# Editing an antibody against an ExsA-like regulatory domain

A tyrosine on a surface loop was the most distinctive residue of this site on an ExsA-like N-terminal regulatory domain-containing protein from Pseudomonadota. The binder was an antibody Fv. All structures and binding outcomes described here were computed, and none came from an experiment.

Target sequence: MAMTLEVLPAALYSMRNVKPVLADDGSSILHKTLETNLENKAIYIATPLIVYIKQGKQIIRDYDRVANVVDENHLIFLSKGVYTVSDYVTGSDIFEAVLLFFDDKLIAK

Starting Fv: VH: EVQLQQSGPELVKPGASVKISCKASGYDFTEFNMNWMKQSPEKSLEWIGEIDPKDGETTDNQKFKAKATLTVDKSSSTAYMQLKSLTSEDSAVYYCARWIFDYWGQGTSVTVSS VL: DIVLTQSPASLAVSLGQRATISCRASESSGKKIIIVIQWYQQKPGQPPKVLIYANDKLKSGVPARFSGSGSGTDFSLNIHPVEEDDIAMYFCQQMTQLPFTFGGGTKLEIK

Predicted structure:
């Protein structure tokens, strides 16, 4: 049971269910899998993140409780901030997502 | 909407125990951990611990491990904190707050006097 | 434990001026821990109310005259312009390492 804000991407590099795919200066691509649901994990996103859901479903709530549902084969962009994340195994035996972290300067308005 | 309603003030004698309740409404009680905090007049807020309402598992601040016991009753959406072996140092206002501290109860005053 | 040291302990500011409250986190030797700060306002007889989360994000419904800044171990809450309704205690809290810890508080008054 996670008791603290998990700081991403840093916390992900130590997780068994997360595999780095590619990393360079300030950017990384991580592959995450789960065989059971993860519910309401509080996270801090330290660098901008794109989440692509390959299998399953993710519900992301920002601090102000606006929930976003991200279904299979969809993506969402998350800026720096605090979120509550739930990952659900649906229809298959696995949740699978690709996480792309990148430098703020690459998202200049 | 989200509300955390705590039990009323307690006036107790040294050595007694007290059990404070925190009733949640407006959300699925089992989806979020419940935190407990102590605030005394001469100290800042202190985190006592948290409890996962799904399975009753706790994570306690070592400082309060012998003092406070956290429990939940899922059927009533209520979290409880029992304080034992009370002394004047335990006189404080106690708060419950949901996991990311986004919603707080109104506080419960505990006064320990002889 | 991460110790949060707030300064000043008490602050008197004229209406319309800027109030700045500092929160400094102790460093853990040999560890790189990213500290995430949440700021609270507390008026007498009330629970703390979140003003700023994630170091610098304004909670919905909180006036824009409140702002947060900082990184590493040094964080600040700014109130500009200060209004009479801002008379309160202010606390910082870190949320990245157990046990969760709070700053000692800063009392804001209007002079």
């Amino acid at each position: 049971m996670a008791m603290t804000l998990e700081v991403l991407p840093a916390a992900l590099y130590s997780m068994r269910n997360v595999k780095p795919v590619l990393a360079d200066d300030g950017s990384s691509i991580l592959h995450k899998t789960l065989e059971t649901n993860l519910e309401n994990k509080a996270i801090y996103i330290a660098t901008p993140l794109i989440v692509y859901i390959k299998q399953g479903k993710q519900i992301i709530r920002d601090y102000d409780r606006v929930a976003n549902v991200v279904d299979e084969n969809h993506l969402i962009f998350l800026s720096k901030g605090v979120y509550t994340v739930s990952d659900y195994v649906t229809g298959s035996d696995i949740f699978e997502a690709v996480l792309l972290f990148f430098d703020d300067k690459l998202i200049a308005k | 909407e989200v509300q955390l309603q705590q039990s009323g003030p307690e006036l107790v004698k040294p050595g007694a125990s007290v059990k404070i309740s925190c009733k949640a409404s407006g959300y699925d009680f089992t989806e979020f951990n419940m935190n407990w905090m102590k605030q005394s007049p001469e100290k800042s807020l202190e985190w006592i611990g948290e409890i996962d309402p799904k399975d009753g598992e706790t994570t306690d601040n070592q400082k309060f491990k012998a003092k406070a016991t956290l429990t939940v009753d899922k059927s009533s959406s209520t979290a409880y904190m029992q304080l034992k072996s009370l002394t004047s140092e335990d006189s404080a206002v106690y708060y419950c707050a949901r996991w990311i501290f986004d919603y707080w109860g109104q506080g419960t005053s505990v006064t320990v006097s002889s | 434990d991460i110790v949060l040291t707030q300064s000043p302990a008490s602050l008197a500011v004229s209406l319309g001026q800027r109030a700045t409250i500092s929160c400094r986190a102790s460093e853990s030797s040999g560890k790189k821990i990213i500290i995430v700060i949440q700021w609270y306002q507390q008026k007498p007889g009330q629970p703390p109310k979140v003003l700023i989360y994630a170091n610098d994000k304004l909670k919905s419904g909180v006036p824009a005259r409140f702002s947060g800044s900082g990184s590493g171990t040094d964080f600040s809450l700014n109130i500009h312009p200060v209004e009479e309704d801002d008379i309160a205690m202010y606390f910082c809290q870190q949320m990245t390492q157990l046990p969760f810890t709070f700053g000692g508080g800063t009392k804001l008054e209007i002079k």

The prefixes H: and L: mark the heavy and light chains, each numbered sequentially, and unprefixed residues belong to the target. That tyrosine, Y63, lay against both chains, while the target's N-terminal stretch, M1 to V7, ran past several CDR loops. Each round edited the incumbent, the best design up to that point.

## Round 1: H:E50A/L:I34V/L:Y53V

H:E50 in CDR-H2 touched M3, L:I34 in CDR-L1 touched V7, and the framework residue L:Y53 lay against Y63 and V82. Versus the incumbent, predicted binding was far weaker. The variant had no reliable placement on the target. All three side chains had shrunk, plausibly leaving gaps, but their effects could not be separated.

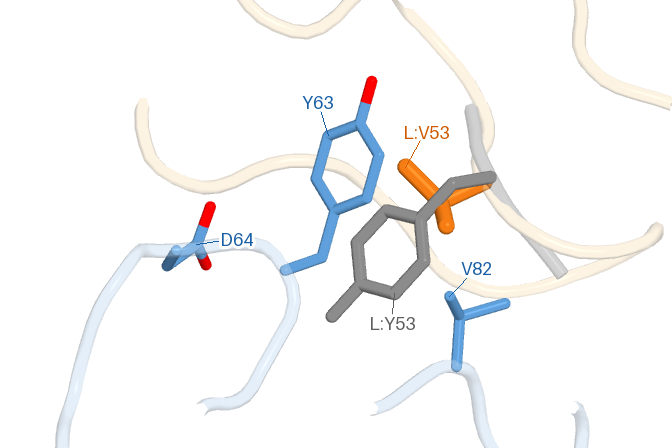
L:Y53V near Y63, D64 and V82, with the old side chain in gray, the new one in orange and target residues in blue. The close-ups each come from a single predicted structure, whose polar contacts are dashed; only those that persist from model to model count as bonds in the text.

## Round 2: H:E50M/H:R98V

H:E50 contacted M3, and H:R98 in CDR-H3 sat near the likewise positive R65. Against the incumbent, the pair likely lost heavily on binding. Its position on the target was uncertain. Any relief of charge repulsion was apparently outweighed, perhaps because these charged residues also supported the loops.

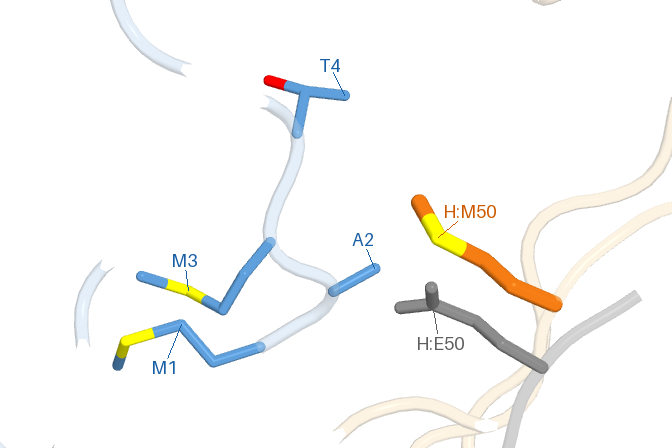
H:E50M beside target residues M1 to T4.

## Round 3: H:T59V/L:Y53R/L:Q97R

H:T59 had no steady contact, L:Y53 touched Y63 and V82, and L:Q97 grazed T4. Predicted affinity declined steeply from the incumbent's. No dependable complex emerged. Arginine may have suited the largely nonpolar Y63 and V82 surface poorly, although the other edits could have contributed.

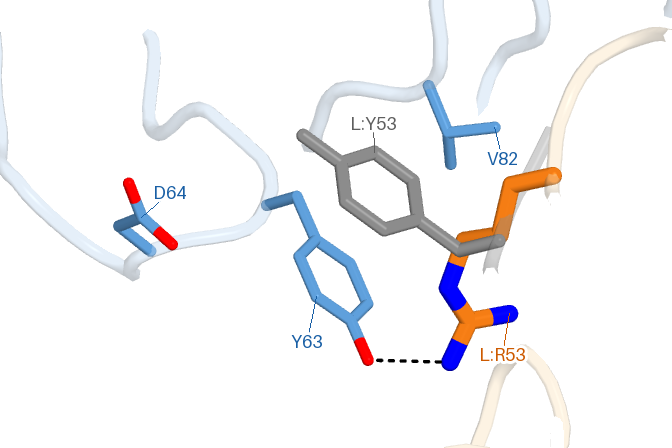
L:Y53R near Y63, D64 and V82.

## Round 4: L:V36F

L:V36 in CDR-L1 nestled against L5 and Y44. Versus the incumbent, the edit gave much weaker modelled binding. The variant could not be placed with confidence. Since phenylalanine kept the hydrophobic character, its bulk was the likely problem.

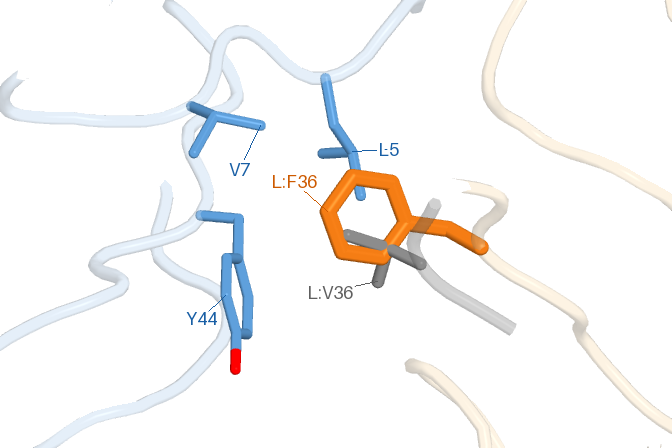
L:V36F among L5, V7 and Y44.

## Round 5: H:F101Y/L:I34L/L:Y53W

H:F101 brushed Y63, L:I34 touched V7, and L:Y53 met Y63 and V82. Against the incumbent, these edits were predicted to lose by a wide margin. The binding arrangement was unresolved. Each swap was chemically conservative, suggesting that exact shape mattered at one or more of these positions.

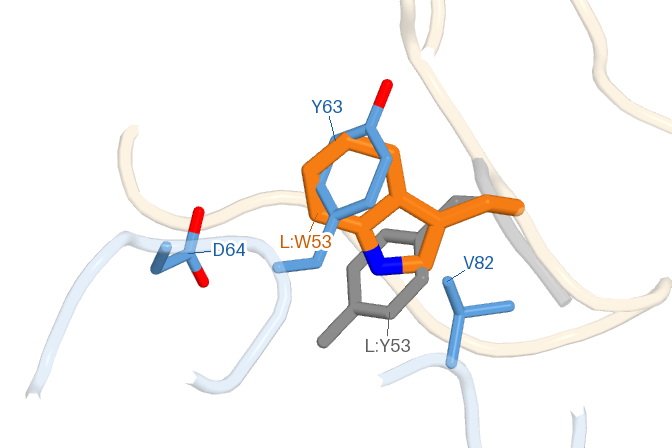
L:Y53W near Y63, D64 and V82, with the variant laid onto the earlier design's pose.

## Round 6: L:Y53L

This edit changed only the tyrosine contacting Y63 and V82. Expected affinity fell sharply from the incumbent's. No trustworthy pose remained. Hydrophobicity alone thus seemed insufficient, and the earlier losses with valine, arginine and tryptophan were consistent with a need for tyrosine's particular shape.

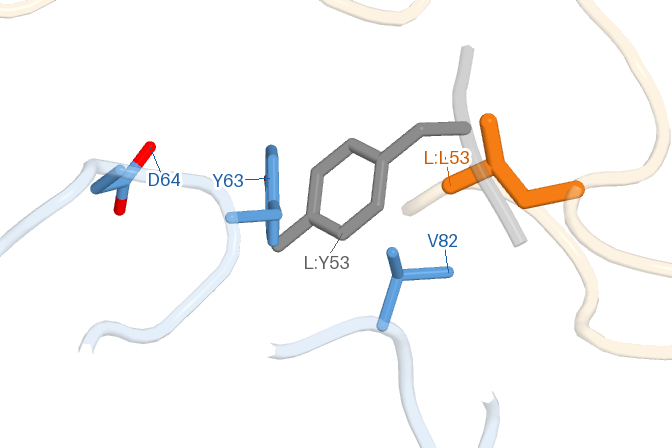
L:Y53L near Y63, D64 and V82.

## Round 7: H:E57D/H:W99S/L:T96V

H:E57 touched M1, H:W99 in CDR-H3 rested on A42, and L:T96 grazed T4, L5 and V7. Versus the incumbent, predicted binding was stronger, and all three edits were carried forward.

H:D57 hydrogen-bonded to the M1 backbone, H:S99 contacted M3, and L:V96 kept the same glancing contacts. Removing the large indole may have let the target's N-terminus settle closer, with the shorter acid securing it, but no edit was tested alone.

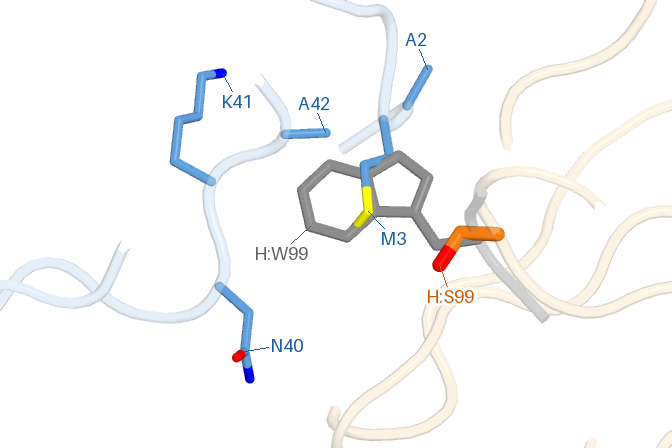
H:W99S with A2, M3, N40, K41 and A42.

## Round 8: H:F32I/H:F101L

H:F32 in CDR-H1 now lay against R65, while H:F101 just reached Y63. Against the incumbent, the pair likely tied on binding, and it was not kept.

H:I32 retained the R65 contact and H:L101 met M3. H:E31 and H:N33 gained backbone hydrogen bonds with M1, while H:E50, H:T59 and L:L98 lost touch with A2. The N-terminus seemed to have traded one set of contacts for a comparable one.

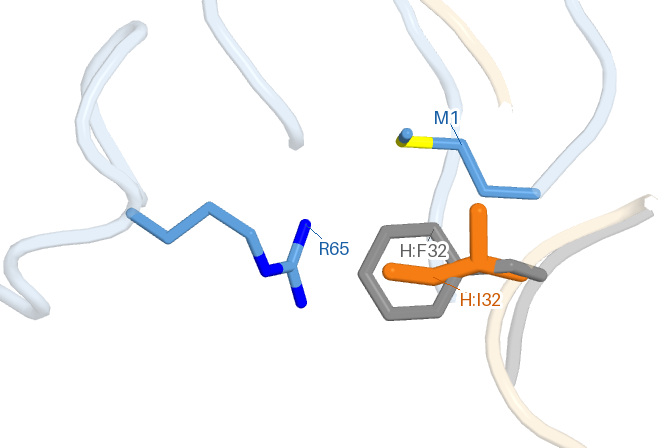
H:F32I with M1 and R65.

## Round 9: L:M95Q

L:M95 in CDR-L3 lay against L5 and shared a backbone-to-backbone hydrogen bond with it. Predicted affinity improved over the incumbent's, and the edit was retained.

Glutamine preserved both interactions, and H:N33 gained contact with M3. A polar side chain of similar length may have fitted the neighboring loops better, though the contacts did not clearly explain the gain.

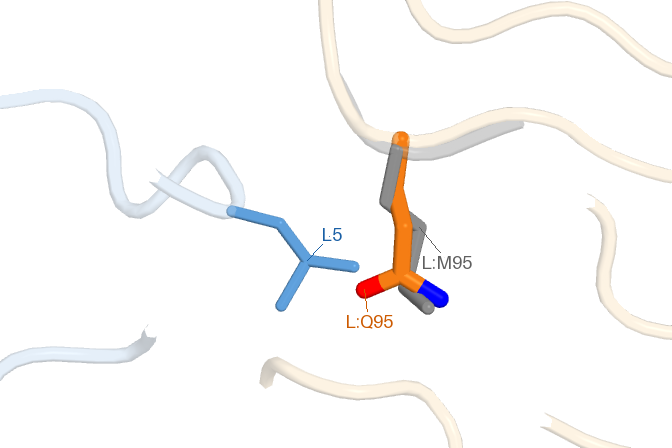
L:M95Q beside L5.

## Round 10: H:D57V/H:D102Y/L:L98W

H:D57 hydrogen-bonded to the M1 backbone, H:D102 touched Y63, and L:L98 covered A2 and T4. Versus the incumbent, computed binding was far weaker. The variant found no convincing position. Valine could not make the aspartate's hydrogen bond, and either new aromatic ring might have crowded the interface.

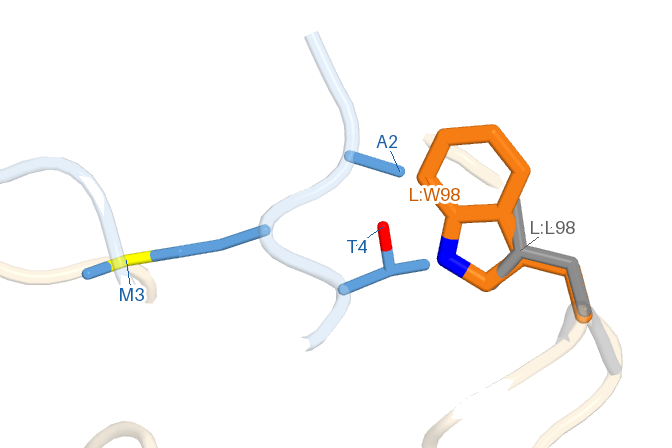
L:L98W near A2, M3 and T4, with the variant laid onto the earlier design's pose.

## Round 11: H:I100V/L:Y53E/L:A54D

H:I100 touched Y63 and hydrogen-bonded to it through its own backbone. L:Y53 met Y63 and V82, and L:A54 in CDR-L2 sat against Y44 and G81. Against the incumbent, the trio likely lost badly on binding. Its placement was unreliable. Desolvating two adjacent acids on a largely nonpolar patch was one plausible cost.

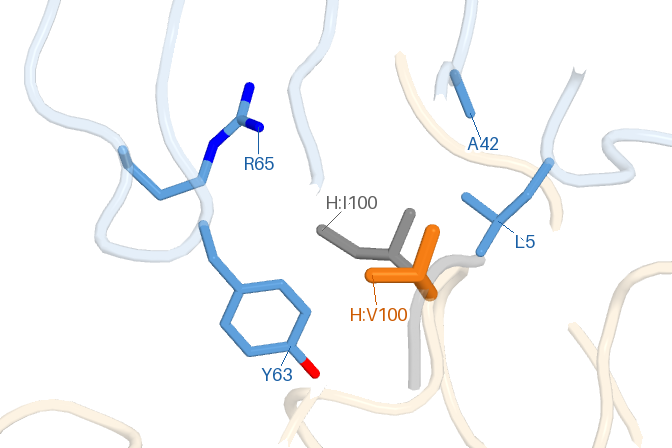
H:I100V near L5, A42, Y63 and R65, with the variant laid onto the earlier design's pose.

## Round 12: H:E50P

H:E50 by now touched A2 and hydrogen-bonded to the M3 backbone. Predicted affinity dropped far below the incumbent's.

Proline made no steady target contact. H:F32 lost R65 and H:S99 lost M3, and a salt bridge gained between H:K54 and E39 did not compensate. Like alanine and methionine earlier, proline lacked the carboxylate that probably helped hold the N-terminus. It may also have distorted the local backbone.

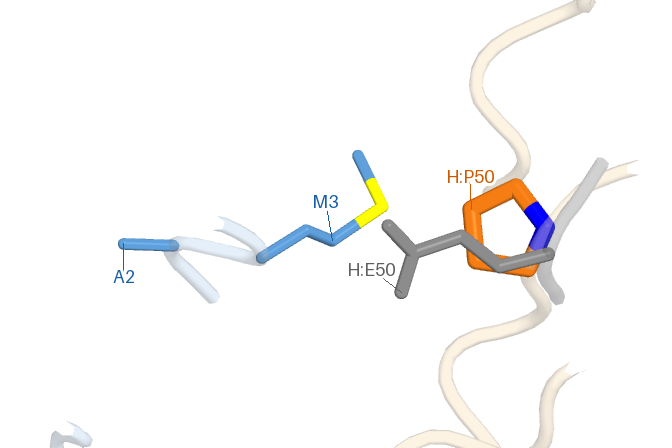
H:E50P beside A2 and M3.

## Round 13: L:Y53E/L:K57W

L:Y53 contacted Y63 and V82, and L:K57 in CDR-L2 grazed K80. Versus the incumbent, modelled binding was much weaker. No credible pose was obtained. The result matched every other replacement of L:Y53, leaving the tryptophan's own effect unknown.

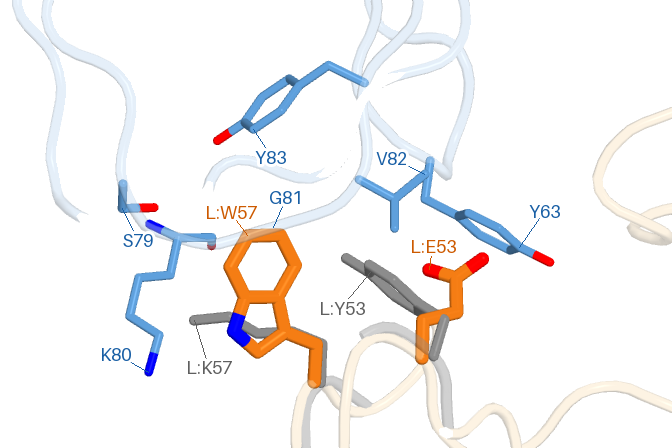
L:Y53E/L:K57W near Y63 and target residues S79 to Y83, with the variant laid onto the earlier design's pose.

## Round 14: H:T59S/H:I100L

H:T59 touched A2, while H:I100 lay against Y63 and made a backbone hydrogen bond to it. Against the incumbent, the pair likely won on binding, and both edits were kept.

H:S59 only skimmed A2, and L:L98 lost its A2 contact. H:L100 kept the hydrogen bond but no longer pressed against Y63. Lost contacts did not account for the gain; replacing one or both beta-branched residues may have eased strain.

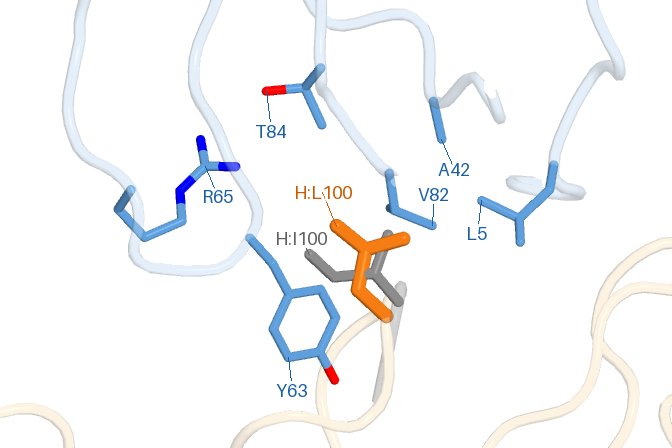
H:I100L with L5, A42, Y63, R65, V82 and T84.

## Round 15: H:L100S

H:L100 in CDR-H3 engaged Y63 through its backbone hydrogen bond. Expected affinity declined greatly from the incumbent's.

Serine kept that bond and touched Y63, and L:L98 regained A2, so the contacts did not explain the loss. Leucine's nonpolar bulk may have filled space or supported the loop.

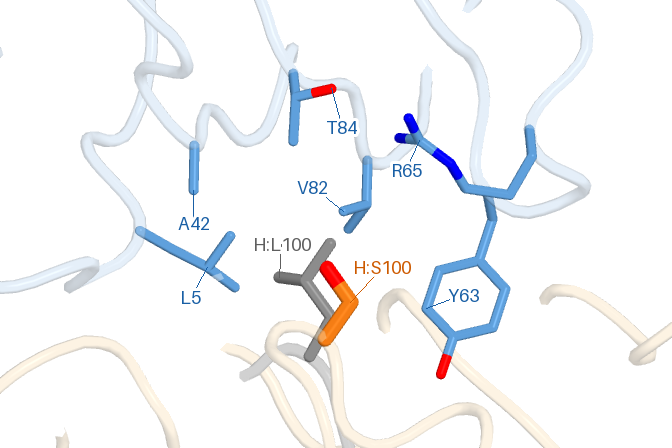
H:L100S with L5, A42, Y63, R65, V82 and T84.

## The resulting design

The best design came from round 14 and carried H:E57D/H:T59S/H:W99S/H:I100L/L:M95Q/L:T96V. It was predicted to bind far more strongly than the starting Fv, with a confidently modelled interface.

Final Fv: VH: EVQLQQSGPELVKPGASVKISCKASGYDFTEFNMNWMKQSPEKSLEWIGEIDPKDGDTSDNQKFKAKATLTVDKSSSTAYMQLKSLTSEDSAVYYCARSLFDYWGQGTSVTVSS VL: DIVLTQSPASLAVSLGQRATISCRASESSGKKIIIVIQWYQQKPGQPPKVLIYANDKLKSGVPARFSGSGSGTDFSLNIHPVEEDDIAMYFCQQQVQLPFTFGGGTKLEIK

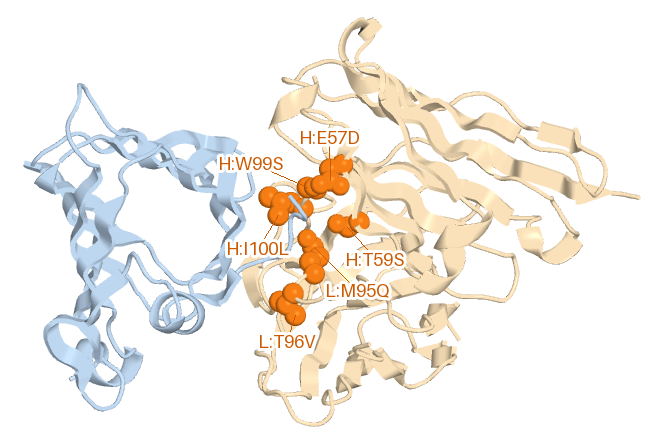
The whole final complex, with the target in pale blue, the binder in pale orange and side chains that differ from the start as orange spheres.

## What the target wanted

Around Y63, the predictions favored tyrosine at L:53, which also covered V82, and leucine at H:100, whose backbone hydrogen-bonded to Y63. L:Q38 added a hydrogen bond to Y63, L:K59 and L:S60 engaged D64, and H:E31 paired with R65, although these four were never varied.

Along the N-terminal stretch, they favored a compact hydrophobic residue at L:36 against L5 and Y44, glutamine at L:95 beside L5, and glutamate at H:50 bonding to the M3 backbone. Serine at H:99 and aspartate at H:57 were supported only as part of a combined change.

The clearest things to avoid were replacing L:Y53 or H:E50, putting a bulky ring at L:36, and reducing H:100 to a small polar residue. Throughout, side-chain fit appeared to guide predicted affinity better than the mere addition of contacts.